# A minibinder against Dictyoglomus ribosome hibernation promoting factor

An isoleucine on the target's C-terminal strand sits where a strand and a helix of the starting binder meet, and side chains from both rest against it. The target is ribosome hibernation promoting factor from Dictyoglomus, and its partner is a 75-residue minibinder. All structures and binding outcomes here are predictions, with no experimental measurements behind them.

Target sequence: MQINYVSKNVNITDNLQQYAEKKLSRLSRFFDNIENIEVLFSEEDWKDGSKRHRVEVTIKANGRIIKASEANQDFRTSIDLVVDKLETQLKRLKEKLVDKDRRAESIKEILAEKEVEEKPQVVKVKRFLLKPMDVEEAILQMELLGHDFFIFRDAETDRIGVVYKRKDGKYGLIIGEEE

Starting binder: GRFRFRFIGFDGDEEEKLELLEKVQDRANRVLEENPDYSEEQREFILIIAAMIMAMILMGATKEEVEKEIEIYLQ

Here is the predicted structure of the unmutated complex.
């Protein structure tokens, strides 16, 4: 597991990096195949003139991207909160992968029998992450997972789609297409 | 081919976000153009990142937050 630390307009002590590394290392308990973690430390101006300390974490695991961000009065608090978010997201992801044990085993058999090129697993994992579904199913999944957006593969067009919850409570849709 | 993202259910409250959405789209296409040897999987990965940043914009991320994400992931 590789953790890369980046800061913007703020100096990060070795002690703080060790704290983040300790907390983030716990995530390997919930997901065995974390490829890398990127951590961004930054400061933001707040309305009252104070500084907020933001921690943004991006995890790549099995070709999936998981991201969480928190800002608080200090970086250690932000780290604690962002790690809690990531744990929840990874636990939900792990539960989905377990429910697909039979499909995952079939993929392993296919990959083992075909000594095909670089990164065939990455291609197939990407297809599993973006399950084909229609927009109504994507909205339902978003609501069941408690997310504010959900990325899927549109079953009708075979294109990348995103549903999201607008501030007014309605739903929006983003569809990618190649010209 | 270039990729374009279509926004369905979009109304006037989100028109101020169009500049940022176009910036993300243009940057993602630039990354793909600068890396013609990316595999189909790597190309889809860039587009997924772009879609993720666009969702952040539509959910209310500030211009500064969006530009930081572009700098990190769509360099």
């Amino acid at each position: 597991m590789q953790i890369n630390y980046v800061s913007k307009n703020v100096n990060i002590t070795d002690n703080l990096q060790q704290y983040a590394e300790k907390k983030l290392s716990r995530l390997s308990r919930f997901f065995d195949n974390i490829e890398n973690i990127e951590v961004l430390f930054s400061e933001e101006d707040w309305k009252d003139g104070s500084k907020r300390h933001r921690v943004e974490v991006t995890i790549k695991a099995n070709g999936r991207i998981i991201k969480a961000s928190e800002a608080n009065q200090d970086f250690r608090t932000s780290i604690d909160l962002v790690v809690d978010k990531l744990e929840t997201q990874l636990k939900r992801l792990k539960e989905k992968l377990v429910d697909k044990d039979r499909r995952a085993e079939s993929i392993k058999e296919i990959l083992a029998e075909k000594e095909v090129e670089e990164k065939p697993q990455v291609v197939k994992v990407k297809r599993f992450l973006l399950k084909p579904m229609d927009v109504e199913e994507a909205i339902l999944q978003m609501e069941l997972l408690g997310h504010d957006f959900f990325i899927f593969r549109d079953a009708e067009t075979d294109r990348i789609g995103v549903v999201y919850k607008r501030k007014d409570g309605k739903y929006g849709l983003i569809i990618g297409e190649e010209e | 081919g270039r990729f374009r993202f279509r926004f369905i259910g979009f109304d006037g409250d989100e028109e101020e976000k169009l500049e940022l959405l176009e910036k993300v789209q243009d940057r993602a296409n630039r990354v793909l153009e600068e890396n013609p040897d990316y595999s189909e999987e790597q190309r889809e990965f860039i587009l997924i990142i772009a879609a993720m940043i666009m969702a952040m914009i539509l959910m209310g991320a500030t211009k500064e937050e969006v530009e930081k994400e572009i700098e990190i992931y769509l360099q």

That isoleucine is Ile174. The binder's first strand pairs with the target through backbone hydrogen bonds to Leu173, Ile175, Glu177 and Glu179. Its second helix covers the neighbouring sheet, including target Phe149, Ile151, Ile160 and Tyr164. Each design makes a substitution in the incumbent, the best binder so far.

## The first strand and the loop beyond it

Predicted affinity with histidine in place of Ile8: no real departure from the incumbent. Both residues hydrogen-bond through the backbone to target Leu173 and lie against it, suggesting that the pairing does not require isoleucine. The binder shifts and its Phe45 meets target Phe128, but Ile8 stays.

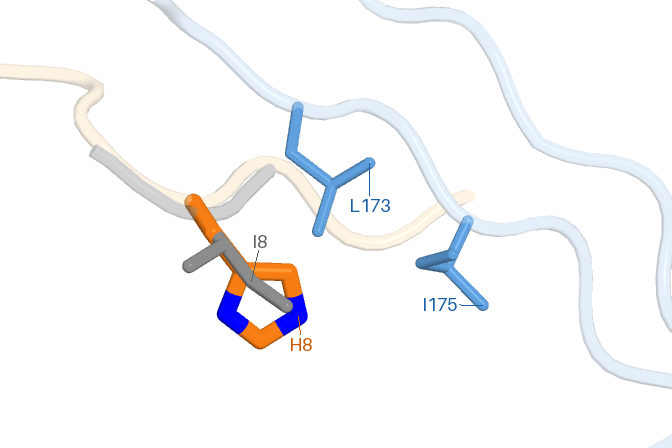
Histidine (orange) in place of binder Ile8 (gray), with target Leu173 and Ile175 (blue). Each close-up shows one of several predicted models, with close polar atoms joined by dashes; only those that persist from model to model count as bonds in the text.

What aspartate in place of Glu14 produces is essentially unaltered predicted binding. The shorter loop side chain gives up the hydrogen bond to target Tyr164, while a shift brings binder Glu41 against target Arg127. The bond may be worth little, or the new contact may offset its loss. Glu14 is retained.

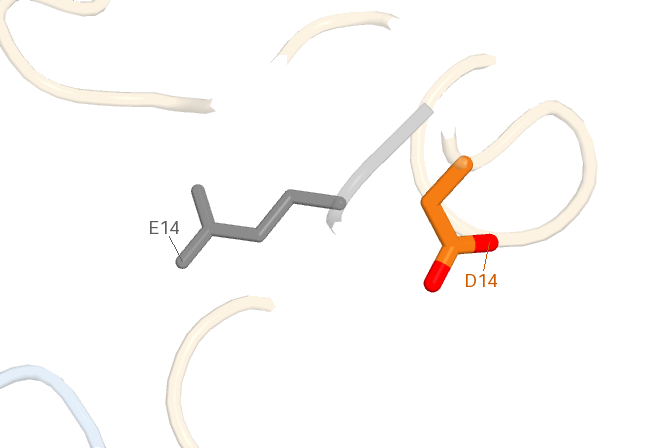
Aspartate in place of binder Glu14, with the old binder laid onto the new pose and no target residue near enough to draw.

Consider tyrosine in place of Phe10. Relative to the incumbent, computed affinity is raised, and Tyr10 is carried forward. The phenylalanine in this loop only grazes target Arg166, and the tyrosine grazes Tyr164 as well. A hydroxyl may suit these polar neighbours, but the pose also moves, and such faint contacts do not explain the gain.

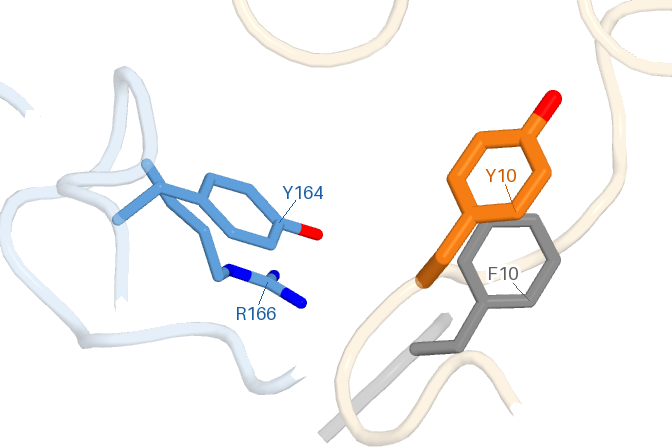
Tyrosine in place of binder Phe10, with target Tyr164 and Arg166.

Arginine in place of Phe3: predicted to be a far poorer binder than the incumbent. The phenylalanine, early in the first strand, lies along target Glu177 and Glu178. Arginine might seem a natural partner for those acids, yet the variant cannot be placed reliably on the target. The ring's packing probably offers something that a complementary charge cannot replace.

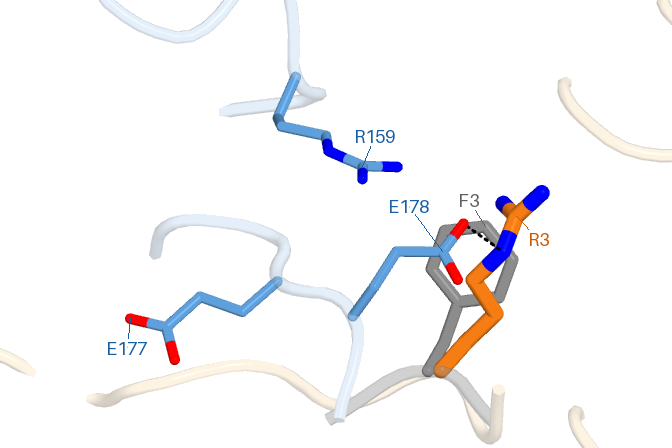
Arginine in place of binder Phe3, with target Arg159, Glu177 and Glu178.

For tyrosine in place of Arg4, the computed call is worse. The backbone still pairs with target Glu177, and the side chain still rests on Glu179, but a neutral hydrogen bond replaces the salt bridge to that glutamate. The target's acidic end appears to prefer a positive charge at this position.

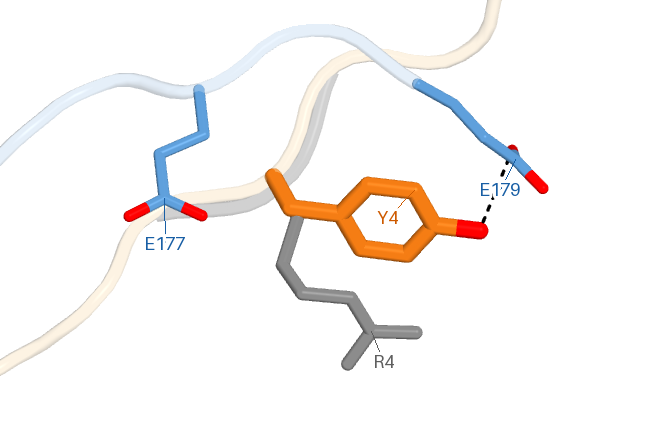
Tyrosine in place of binder Arg4, with target Glu177 and Glu179 and the old binder laid onto the new pose.

With methionine in place of Gly9, interaction with the target is expected to be strongly disfavoured. The glycine, just past the strand, makes a backbone hydrogen bond to target Arg166, whereas the variant has no dependable binding arrangement. The loop may need a conformation that glycine adopts easily, or may lack room for a side chain.

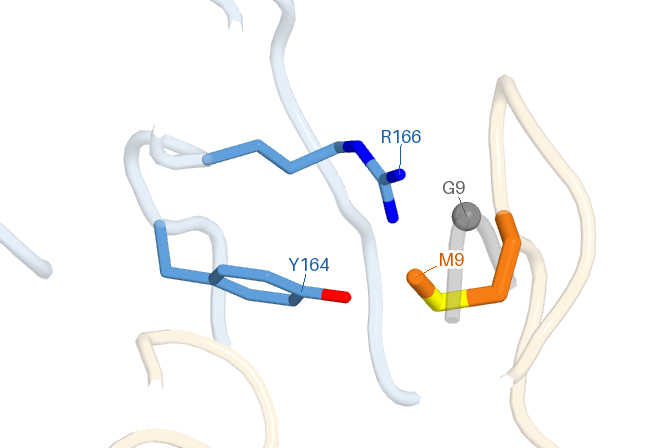
Methionine in place of binder Gly9, with target Tyr164 and Arg166.

## The helix face and the neighbouring strand

Predicted affinity with tyrosine in place of Leu58: a steep decline from the incumbent. The leucine, on the second helix, fits against target Tyr164 and Ile174. With tyrosine the binder's placement becomes uncertain, plausibly because a longer, rigid ring cannot fit the same space.

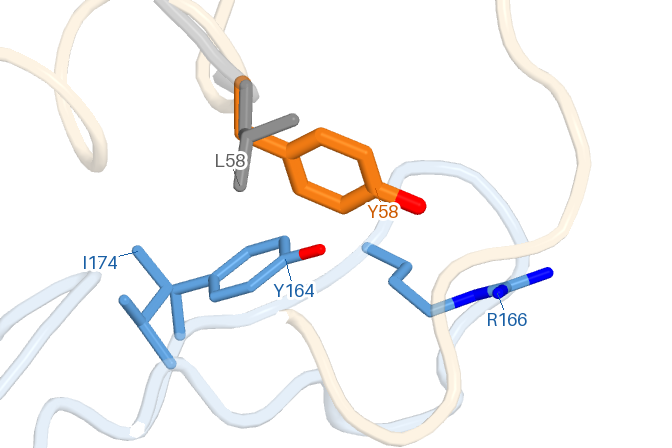
Tyrosine in place of binder Leu58, laid onto the earlier pose, with target Tyr164, Arg166 and Ile174.

What alanine in place of Phe3 produces is weaker modelled binding. Packing along target Glu177 and Glu178 disappears and the binder shifts, and a new contact between its Ile48 and target Phe128 does not compensate. Together with the arginine result, this suggests that the position benefits from a large nonpolar side chain.

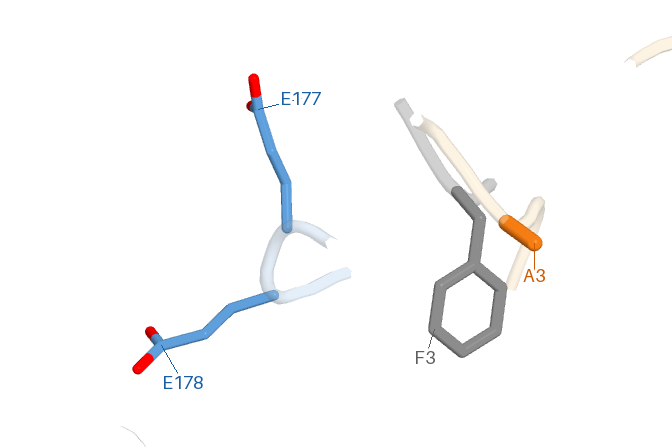
Alanine in place of binder Phe3, with target Glu177 and Glu178.

Consider lysine in place of Ile48. Relative to the incumbent, predicted affinity is lowered. The isoleucine reaches from the helix to target Leu130 and Ile151, while the lysine variant has no well-defined position on the target. Burying a charge against this hydrophobic patch is the likely cost.

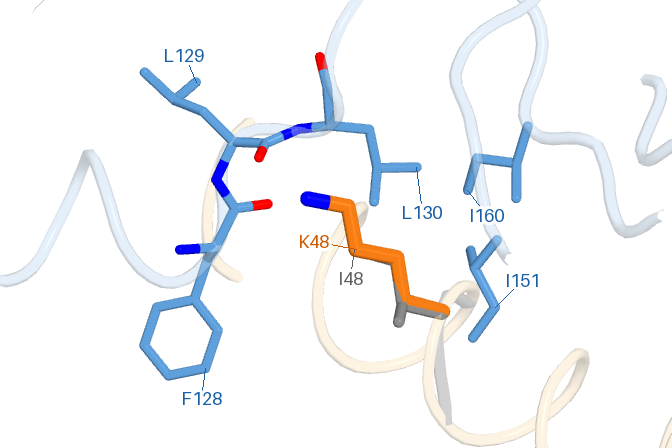
Lysine in place of binder Ile48, laid onto the earlier pose, with target Phe128, Leu130, Ile151 and Ile160.

Serine in place of Met54: predicted to be on par with the incumbent. In the current pose the methionine only brushes target Ile174, and serine does likewise. There seems to be little packing to lose at this helix position. Met54 stays.

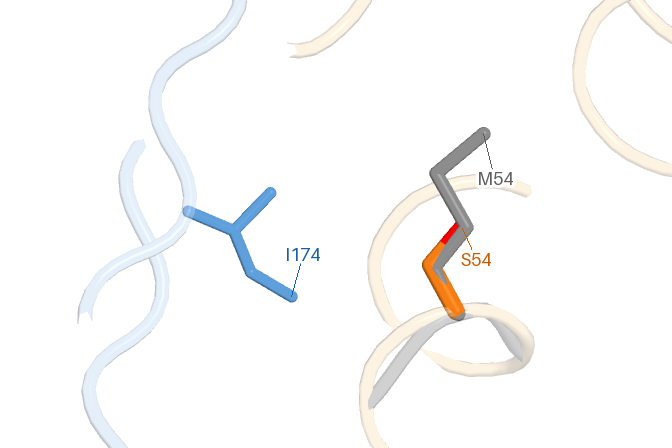
Serine in place of binder Met54, with target Ile174 and the old binder laid onto the new pose.

For aspartate in place of Ala55, the computed call is far worse. The alanine's methyl group sits against target Phe149, and with aspartate no trustworthy complex emerges. A carboxylate here would probably have to shed water beside an aromatic ring, in a space suited to something smaller.

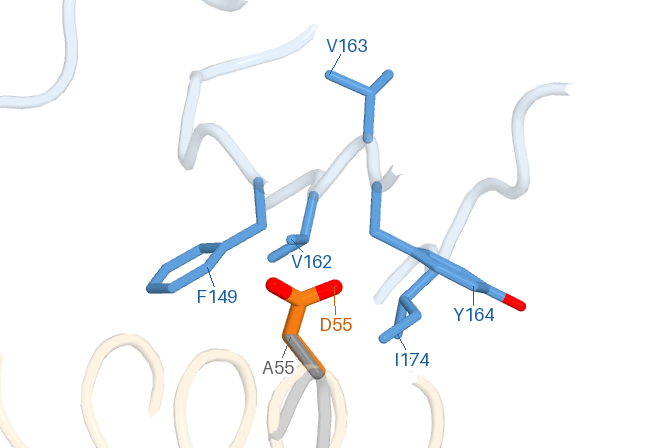
Aspartate in place of binder Ala55, laid onto the earlier pose, with target Phe149, Val162, Tyr164 and Ile174.

With leucine in place of Arg4, interaction is expected to be disfavoured. Leucine cannot reproduce the salt bridge to target Glu179, and the docking is too uncertain to assign new contacts. Both uncharged replacements, aromatic and aliphatic, fall short, which points to the value of the charge.

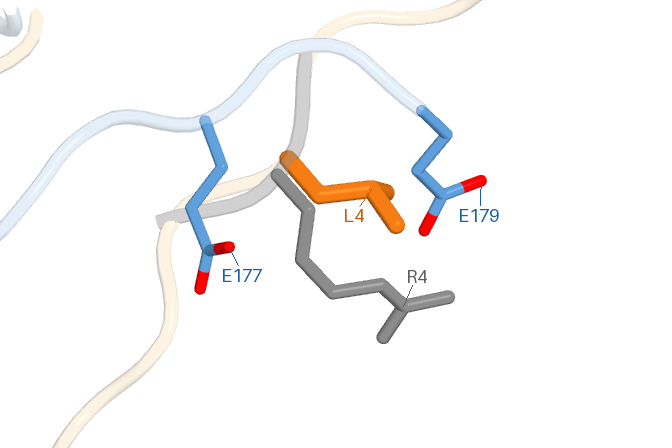
Leucine in place of binder Arg4, laid onto the earlier pose, with target Glu177 and Glu179.

## The middle of the sheet and its rim

Predicted affinity with leucine in place of Ala51: a large improvement over the incumbent. From the middle of the helix, alanine scarcely reaches target Ile160, Val162 and Ile174. Leucine settles against all of them and against Gly161, apparently filling a hydrophobic hollow where the glycine has no side chain.

Elsewhere, binder Arg43 gains contact with target Glu178, and binder Leu47 with target Gly176. The gain comes even though binder Phe3 leaves target Glu177 and binder Arg6 approaches the target's like-charged Arg159. Leu51 joins Tyr10 in the incumbent.

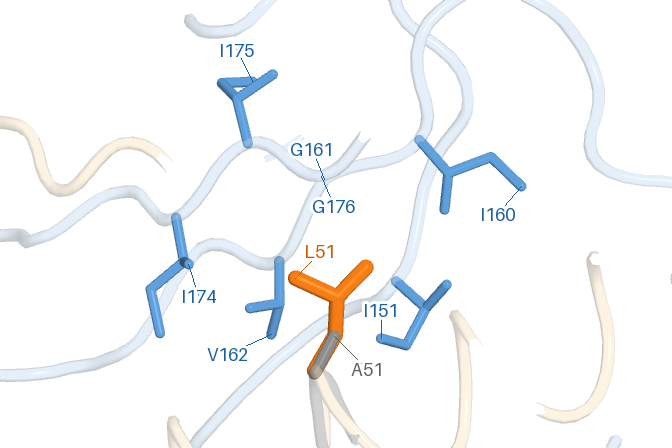
Leucine in place of binder Ala51, with target Ile160, Gly161, Val162 and Ile174 and the old binder laid onto the new pose.

What isoleucine in place of Phe5 produces is weaker predicted binding. The ring on the first strand lies over target Gly176, whereas isoleucine only skims Ile174, Ile175 and Gly176. A flat ring probably covers the exposed backbone better than a branched chain. Binder Leu47 gains target Glu177, but binder Arg4 loses its salt bridge, and Leu51 and Met52 lose their contacts with target Gly161 and Ile107, respectively.

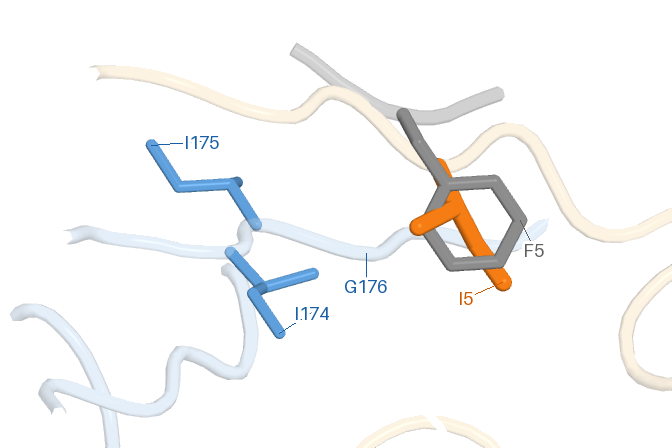
Isoleucine in place of binder Phe5, with target Ile174, Ile175 and Gly176.

Consider lysine in place of Glu40. Relative to the incumbent, computed affinity is raised, and Lys40 is carried forward. Neither residue, near the start of the second helix, keeps any lasting contact with the target, so contacts do not explain the result. Longer-range electrostatics or an effect on the binder's own fold is possible.

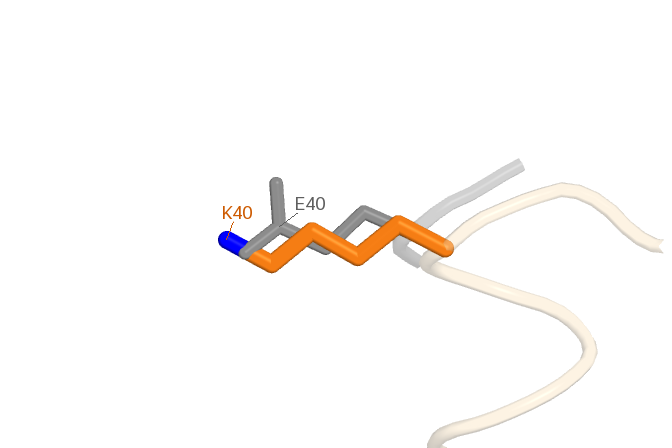
Lysine in place of binder Glu40, with no target residue near enough to draw.

Histidine in place of Leu51: predicted to be a far poorer binder than the incumbent. Histidine touches the same target residues as leucine and adds hydrogen bonds to the backbone of Ile160 and Gly176. However, binder Arg4 loses its salt bridge, and Arg43 and Leu47 come away from target Glu178 and Ile160, although Phe3 regains target Glu177. The new bonds seemingly cannot repay the cost of burying a polar ring and disturbing the surrounding fit.

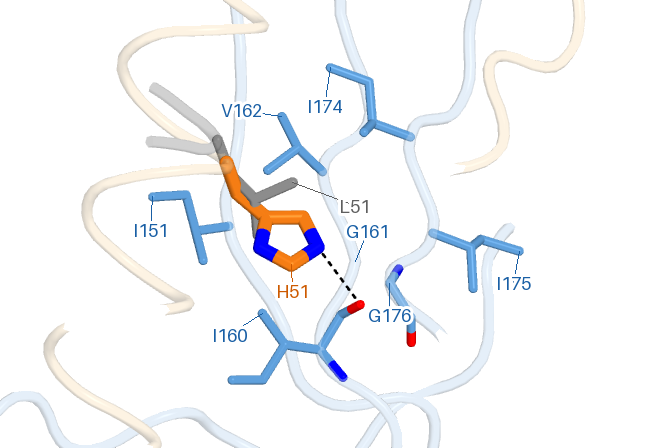
Histidine in place of binder Leu51, with target Ile160, Gly161, Val162, Ile174 and Gly176.

For isoleucine in place of Glu44, the computed call is worse. Either side chain reaches from the helix to target Ile160, but only glutamate forms a salt bridge with Arg153. Binder Ile48 also loses touch with target Leu130. At this edge of the hydrophobic patch, a charge pair appears more useful than extra nonpolar surface.

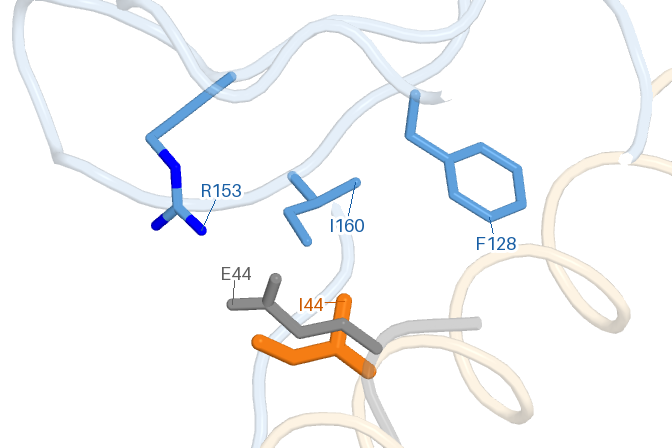
Isoleucine in place of binder Glu44, with target Phe128, Arg153 and Ile160.

With arginine in place of Met54, interaction is expected to be strongly disfavoured. In this incumbent the methionine rests against target Ile174, which arginine only grazes. Binder Gln42 meets target Val125, and binder Lys17 comes close to target Lys167, a possible repulsion. Since serine is tolerated in the earlier setting, added charge or bulk is a likelier cause than the loss of methionine alone.

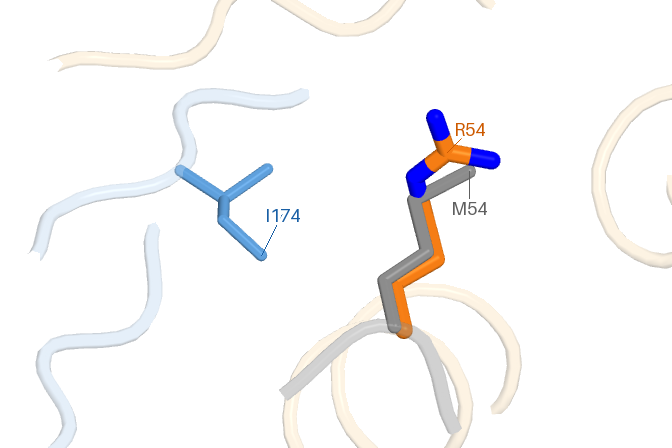
Arginine in place of binder Met54, with target Ile174.

## The whole interface

The best design overall has tyrosine in place of Phe10, lysine in place of Glu40 and leucine in place of Ala51. It is predicted to bind far better than the starting binder, and its interface is modelled with confidence.

Final binder: GRFRFRFIGYDGDEEEKLELLEKVQDRANRVLEENPDYSKEQREFILIIALMIMAMILMGATKEEVEKEIEIYLQ

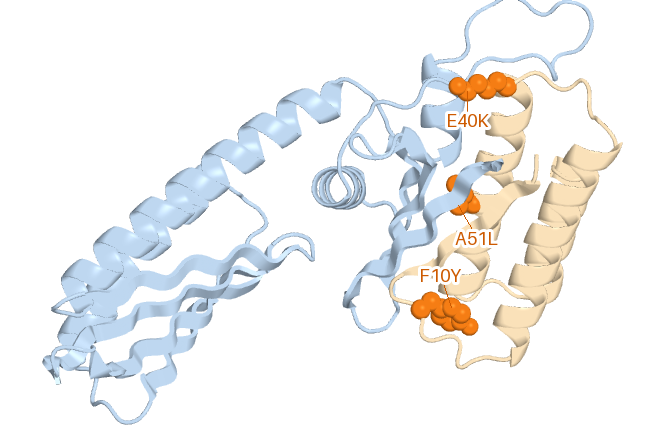
The final complex, with the target pale blue, the binder pale orange and the side chains that differ from the start as orange spheres.

The predictions favour a binder that pairs a strand with the target's Leu173 to Glu179 segment and lays a hydrophobic helix face across the adjoining sheet. The largest gain comes at binder position 51, where leucine covers target Ile160, Gly161, Val162 and Ile174; alanine appears too small there and histidine too polar. Around it, the favoured binder residues are nonpolar and closely sized: Ile48 against target Leu130 and Ile151, Ala55 against Phe149, and Leu58 against Tyr164 and Ile174.

Along the binder's strand, the predictions favour aromatic rings at positions 3 and 5, followed in the loop by glycine at 9 and tyrosine at 10. Charges suit the rim, where binder Arg4 pairs with target Glu179 and binder Glu44 with target Arg153. Lysine at 40 helps without a steady contact, and positions 8 and 14 tolerate the substitutions tried. The changes to avoid are charge at 48, 54 or 55, a bulky ring at 58, a long side chain at 9, and trading the salt bridges at 4 or 44 for neutral contacts.